# Side-chain swaps in a minibinder against sigma-H

Our starting design was a 65-residue minibinder with three helices, modelled against the RNA polymerase sigma-H factor from Chloroflexota.

Target sequence: MVDEHDLIVRAQRGEVQAYEQLVQQYEQIAFRVAYLITHEEHEAADAAQDAFLRAYRALGSFKQGQPFRPWLLRIVTNTALNRLQAAQRRDRMNERYTRQVILENGHLTIEGLAVKHEQQQRLIAAVGQLSSDQQALIALRYFLELPEAEVAAALNIPRGTVKSRLHRTLAKLREIIQRDYPDLIELTQHG

Starting binder: DDFDSPADAPLSPDERRLARLLRKNYRKMRENLDEFPGLEAFAKRLRRAVRDFGNGGPAARRAKQ

Here is the predicted structure of the unmutated complex.
Amino acid sequence: MVDEHDLIVRAQRGEVQAYEQLVQQYEQIAFRVAYLITHEEHEAADAAQDAFLRAYRALGSFKQGQPFRPWLLRIVTNTALNRLQAAQRRDRMNERYTRQVILENGHLTIEGLAVKHEQQQRLIAAVGQLSSDQQALIALRYFLELPEAEVAAALNIPRGTVKSRLHRTLAKLREIIQRDYPDLIELTQHG
Amino acid sequence: DDFDSPADAPLSPDERRLARLLRKNYRKMRENLDEFPGLEAFAKRLRRAVRDFGNGGPAARRAKQ
């Protein structure tokens, strides 16, 4: 009964209830994307809410035939980045933490996520040694579990470029783990 | 560009309805938030991808090419 293509068409025609169903389908992933950028629960929720309102206003320009999920997630990332940059301009006393996130060029990052488990913290620290572009690839592909085609659409790059960049990123991450976090030894035991 | 969109424009009635729905839903999500969802699954998937990369799995074969 809930056909996403049908919901999009109805929402484009002004049926707000159809858009509300799209919200229900995407609200959790939008929150996760915003949280990867803001590293704070309340701001992630605010950014996600703002993003859904912006997407509603922009929905008339969404073209059938392109994937909806990457289109929406691009609006979420842009909204979260814009809010973070605006907050940084107002609060220069917190500039160090906020500048670190912004200096990674607003790419999705894992480095600032709170992690309770020691092994998970070490993996996140290893990911944090990657470039901002590489961290965004890891986040999109493995945290958000987007297929490569959707990663390509979200970043507006060719799919083949996603494959090559991801392969280089995994190679770099393995080198970092072997060098700096050998207590993850079970990964190297198989290779 | 899209960052200068009408965030300052008055909300239409439908937009006010959406804002109320979103505020309610995200408040419930935050209040009932377990451990950050998906972090454990993320860690397992990423560790497997790195492990398989070193073992000649699909990622390692592509990297060698």

The binder's first helix laid Leu18, Leu22, Tyr26 and Met29 along a largely hydrophobic surface, while its Glu15 and Arg17 formed salt bridges to target Arg57 and Glu20. The second helix passed target Phe31 and Tyr35, and the third set Phe42, Leu46 and Val50 into a patch around target Tyr142 and Leu173. Every structure and binding effect here was computed rather than measured. Each candidate was built from and compared with the baseline, the best design up to that point.

1. With Glu15 to Asp and Phe36 to Val installed, the candidate was predicted to be an inferior binder. Glu15 had paired with target Arg57, and Phe36 had rested against target Phe31, Tyr35 and Phe143. Both replacements had less reach, but the complex could not be modelled reliably, and this pair alone could not apportion the blame.

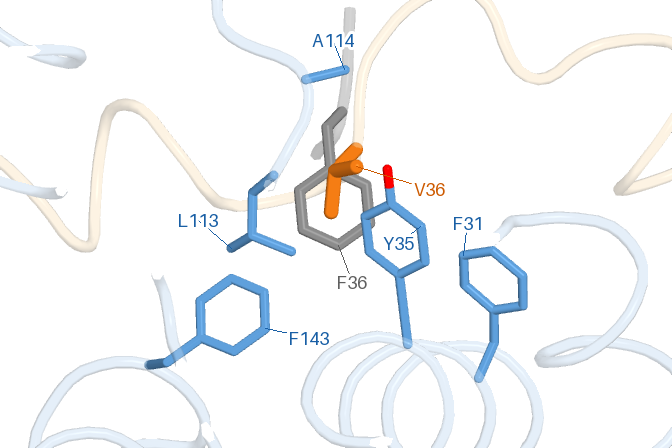
Binder Phe36 to Val, with the old side chain gray, the new one orange, and target residues including Phe31, Tyr35 and Phe143 blue. Dashes in these pictures mark polar contacts in a single prediction; a bond that most other predictions lack is treated as absent in the text.

2. The takeaway for Leu18 to Phe was that predicted binding deteriorated. The ring kept leucine's contacts with target Val16, Tyr19 and Tyr56 and added Glu20, so lost contacts were not the explanation. Perhaps a broad, rigid ring fitted this spot less comfortably than leucine.

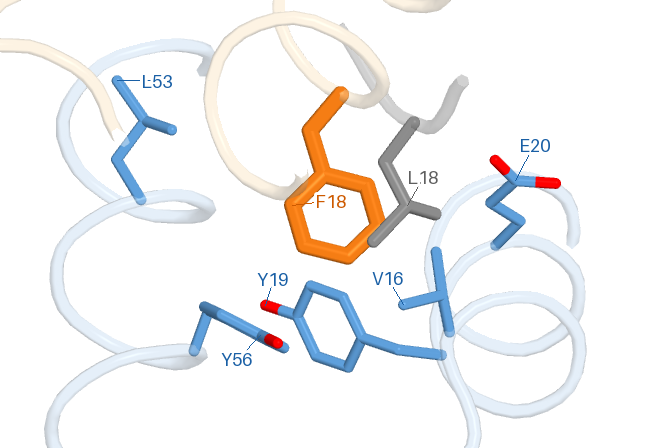
Binder Leu18 to Phe among target Val16, Tyr19, Glu20 and Tyr56.

3. For Glu15 to Ser with Phe53 to Tyr, the computed outcome was a loss of binding. Serine lacked the charge to pair with target Arg57, while tyrosine added a hydroxyl to a ring that had lain against nonpolar target Leu170 and Ala171. Either could have hurt, and no trustworthy structure emerged to decide between them.

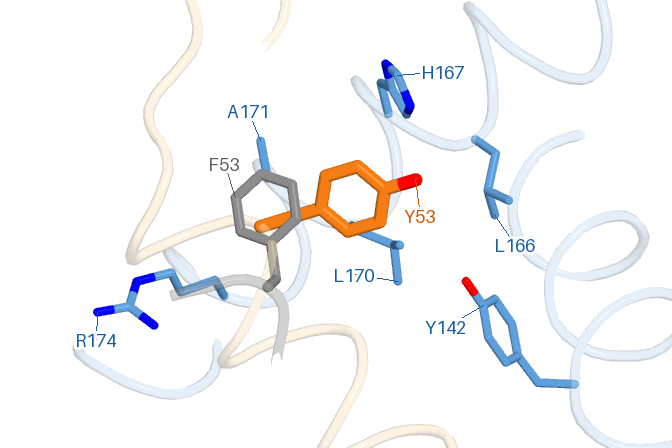
Binder Phe53 to Tyr near target His167, Leu170 and Ala171.

4. With Glu15 to Asp alone, the design was predicted to be a far inferior binder, and its placement was uncertain. Aspartate kept the charge but was one methylene shorter, suggesting that glutamate's length mattered for lying against target Tyr56 and reaching Arg57. The contacts did not explain why the loss was smaller when Val36 accompanied this swap.

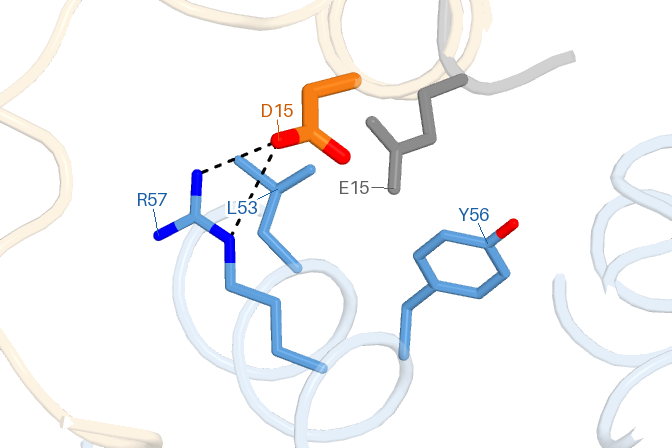
Binder Glu15 to Asp beside target Leu53, Tyr56 and Arg57.

5. For Glu15 to Lys with Arg17 to Met, the message was that modelled binding deteriorated. Lysine would have faced target Arg57 with a like charge, and methionine could not replace the salt bridge to target Glu20. That reading remained an inference, since the swaps came together and gave no dependable pose.

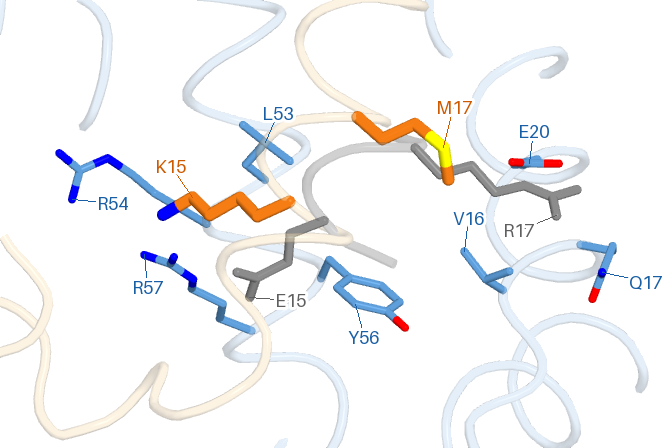
Binder Glu15 to Lys and Arg17 to Met, laid onto the earlier design's pose near target Glu20, Tyr56 and Arg57.

6. The predicted outcome of Leu21 to Val with Leu39 to Arg was weaker engagement. Valine nearly lost leucine's contact with target Glu20. Leu39 had only grazed the target, whereas arginine hydrogen-bonded to target Tyr35 and leaned on Ile124. Lost packing or a charge in greasy surroundings may have outweighed that bond, and the start remained the baseline.

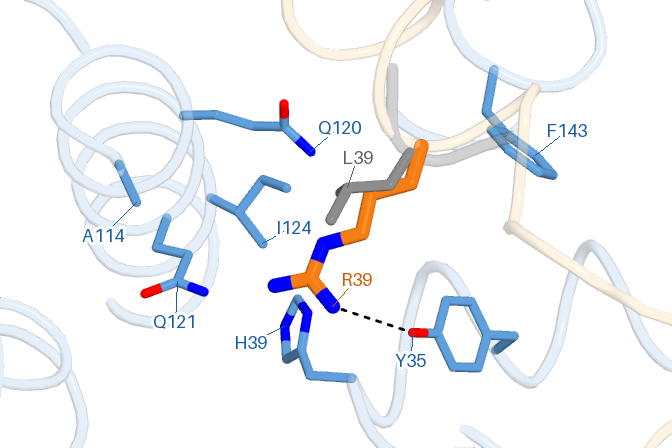
Binder Leu39 to Arg near target Tyr35, Gln120, Ile124 and Phe143.

7. With Asp2 to Pro and Arg30 to Thr installed, the candidate was predicted to be a superior binder. Asp2 had lacked a steady partner, while proline met target Ala58 and Ile75. Threonine exchanged arginine's contacts with target Glu41 and His42, including a hydrogen bond, for packing against Phe31. Binder Tyr26 also gained target Gln49 and Phe52. Added nonpolar contact may have helped, though neither swap was isolated. Both entered the baseline.

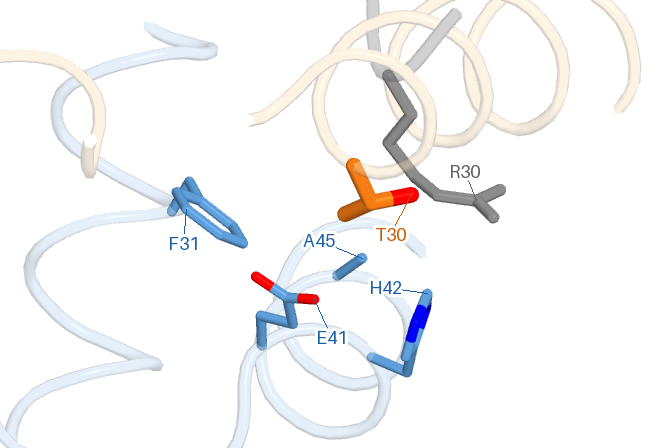
Binder Arg30 to Thr beside target Phe31, Glu41 and His42.

8. The takeaway for Tyr26 to His with Arg45 to His was that computed binding declined. Tyr26 had hydrogen-bonded to the backbone of target Glu27 and filled the space around Phe31, Ala48 and Phe52; the smaller histidine reached only His42 and Ala45. On the third helix, His45 offered target Glu145 a hydrogen bond in place of a salt bridge. Losing tyrosine's broad fit was a plausible cause, though untested alone.

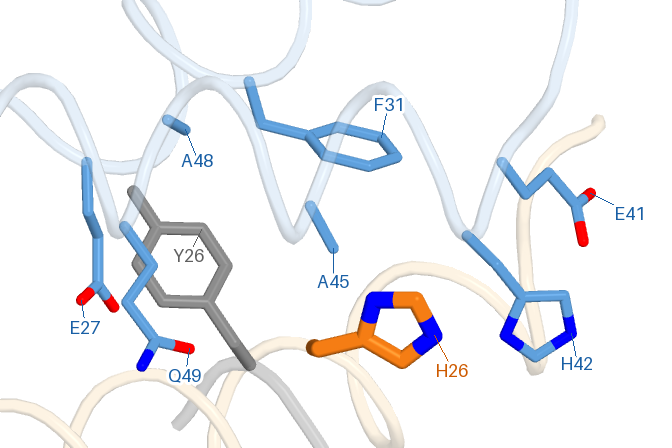
Binder Tyr26 to His among target Glu27, Phe31, His42 and Ala45.

9. The outcome of Ala9 to Glu with Ala43 to Ile was essentially no change in predicted engagement. Loop position 9 lost its backbone hydrogen bond to target Arg57, while isoleucine on the third helix pressed against target Gln120 and Leu123, which alanine had only brushed. The effects may have cancelled, or both may have been small. Neither swap was kept.

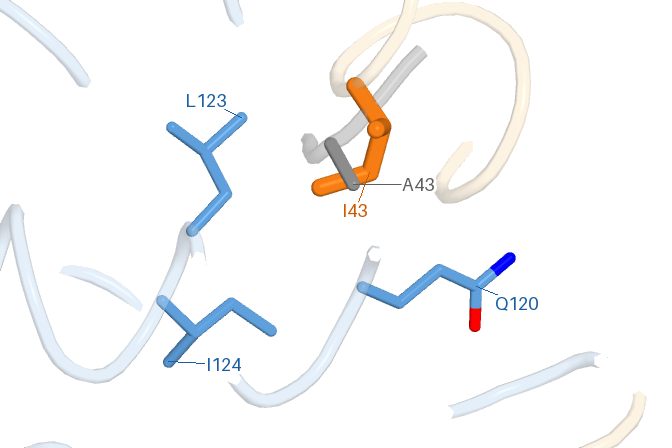
Binder Ala43 to Ile facing target Gln120, Leu123 and Ile124.

10. With Ala43 to Met in place, the model gave a roughly equivalent binder. Methionine reached target Gln120, Leu123 and Ile124, while binder Ala49 gained target Leu170 and binder Arg47 lost target Leu184. Extra bulk here seemed tolerated but unrewarded, so alanine stayed.

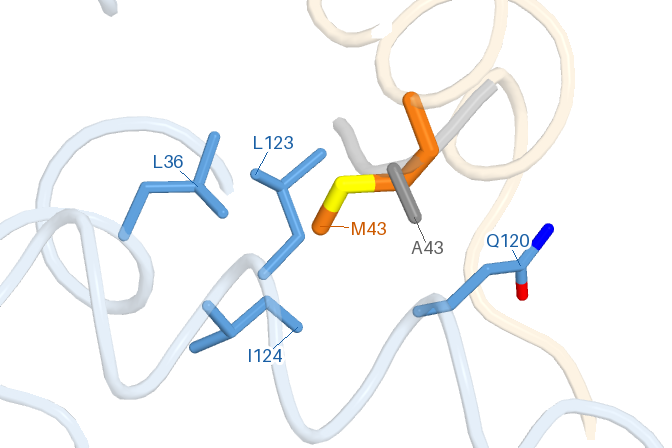
Binder Ala43 to Met near target Leu36, Gln120, Leu123 and Ile124.

11. For Arg45 to Asn with Val50 to Tyr, predicted binding held about steady. Asparagine gave up the salt bridge to target Glu145 but kept the hydrogen bond to Tyr142's backbone. Tyrosine left valine's contacts with target Leu173 and Ile177 and hydrogen-bonded to the backbones of Leu170 and Arg174. This looked like an even trade, and the baseline stood.

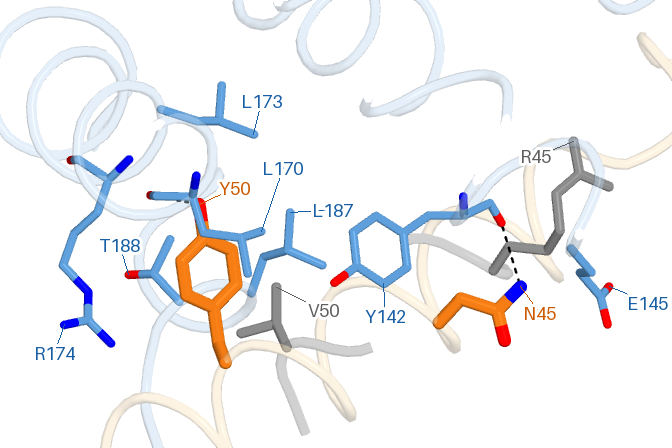
Binder Val50 to Tyr and Arg45 to Asn with target Tyr142, Glu145, Leu170 and Arg174.

12. The computed outcome of Ala49 to Leu was no real change in binding. Like alanine, leucine touched target Tyr142, but binder Arg45 lost its hydrogen bond to that residue and binder Leu46 lost its packing there. The larger side chain may simply have displaced its neighbours, and it was not retained.

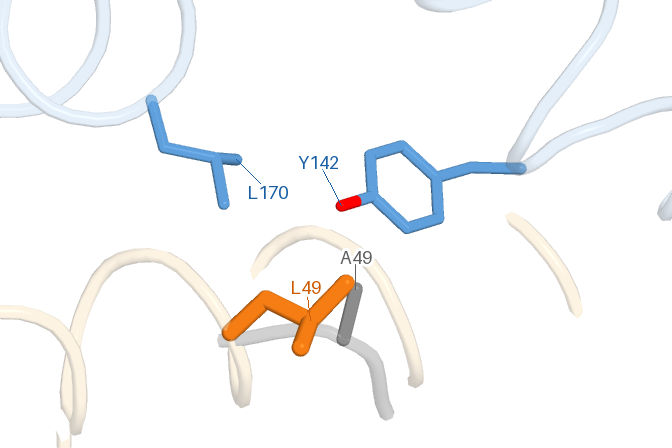
Binder Ala49 to Leu beside target Tyr142 and Leu170.

13. With Leu33 to Asn installed, the candidate was expected to bind about equally well. In the baseline, this second-helix leucine only skimmed target Glu41, and asparagine found no lasting partner. There was apparently little to lose, and leucine stayed.

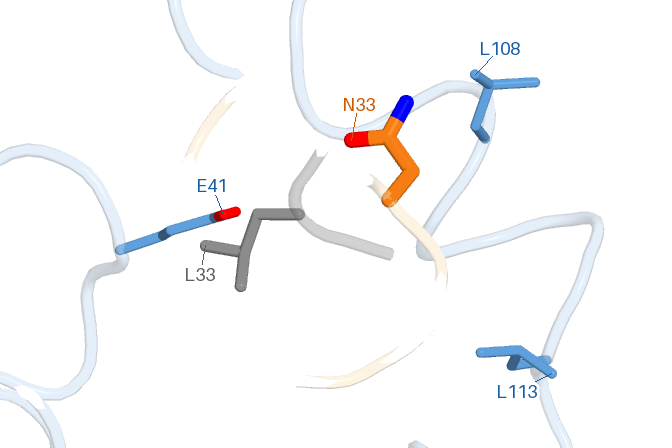
Binder Leu33 to Asn near target Glu41, Leu108 and Leu113.

14. The takeaway for Pro37 to Leu was that predicted binding improved. Proline, in the second helix, had made only glancing contact with target Arg32 and Phe143. Leucine settled against target Phe31, Arg32 and Tyr35, and its backbone hydrogen-bonded to Arg32. A longer hydrophobic side chain probably suited this aromatic patch, and removing proline's ring may have let the backbone adjust. Leu37 joined the baseline.

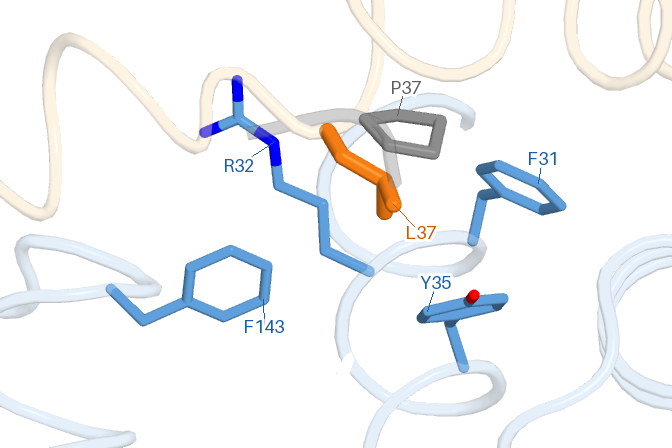
Binder Pro37 to Leu among target Phe31, Arg32, Tyr35 and Phe143.

15. The outcome of Phe36 to Ala with Phe53 to Ser was an improvement in modelled engagement. Position 36 moved its packing from target Gln28 to Phe31 and kept its backbone hydrogen bond to Arg32. Ser53 held on to target Leu170 but let go of His167 and Ala171. Shedding bulk may have let the helices seat better, although the contacts did not clearly explain the gain and neither swap could claim it alone. Both were kept.

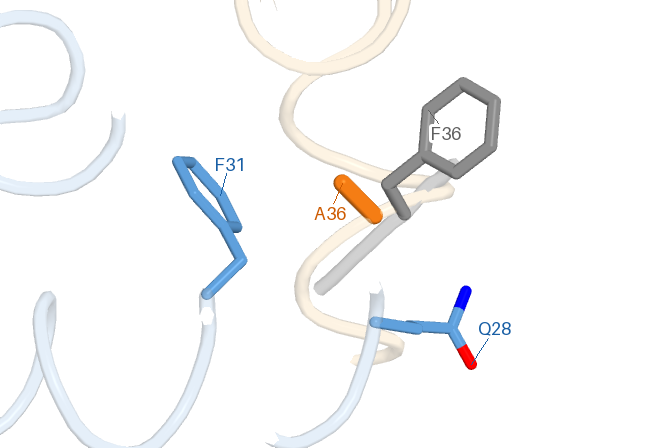
Binder Phe36 to Ala beside target Gln28 and Phe31.

That candidate was the best overall, carrying Asp2 to Pro, Arg30 to Thr, Phe36 to Ala, Pro37 to Leu and Phe53 to Ser. It was predicted to bind far better than the start, with a confidently modelled interface.

Final binder: DPFDSPADAPLSPDERRLARLLRKNYRKMTENLDEALGLEAFAKRLRRAVRDSGNGGPAARRAKQ

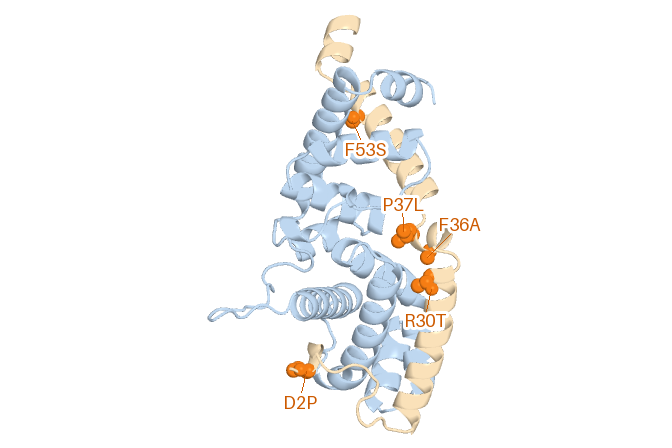
The final complex, with the target pale blue, the binder pale orange, and side chains that differ from the start as orange spheres.

So what did this target want? On the binder's first helix, the predictions favored glutamate at 15, with the length and charge to pair with target Arg57, and leucine over phenylalanine at 18. Paired swaps also supported keeping Tyr26 near target Phe31 and Phe52. On the second helix, they favored leucine at 37 against target Phe31 and Tyr35. Hydrophobic binder residues Leu22, Met29, Phe42 and Leu46 carried much of the remaining interface, though none was varied. Pro2 with Thr30, and the small Ala36 with Ser53, were supported only as pairs.

The predictions argued against shortening Glu15, and every candidate that removed or reversed its charge also fell behind. They gave no reason to add bulk just to gain contacts, since candidates with larger side chains at binder positions 43, 49 or 50 only matched the baseline.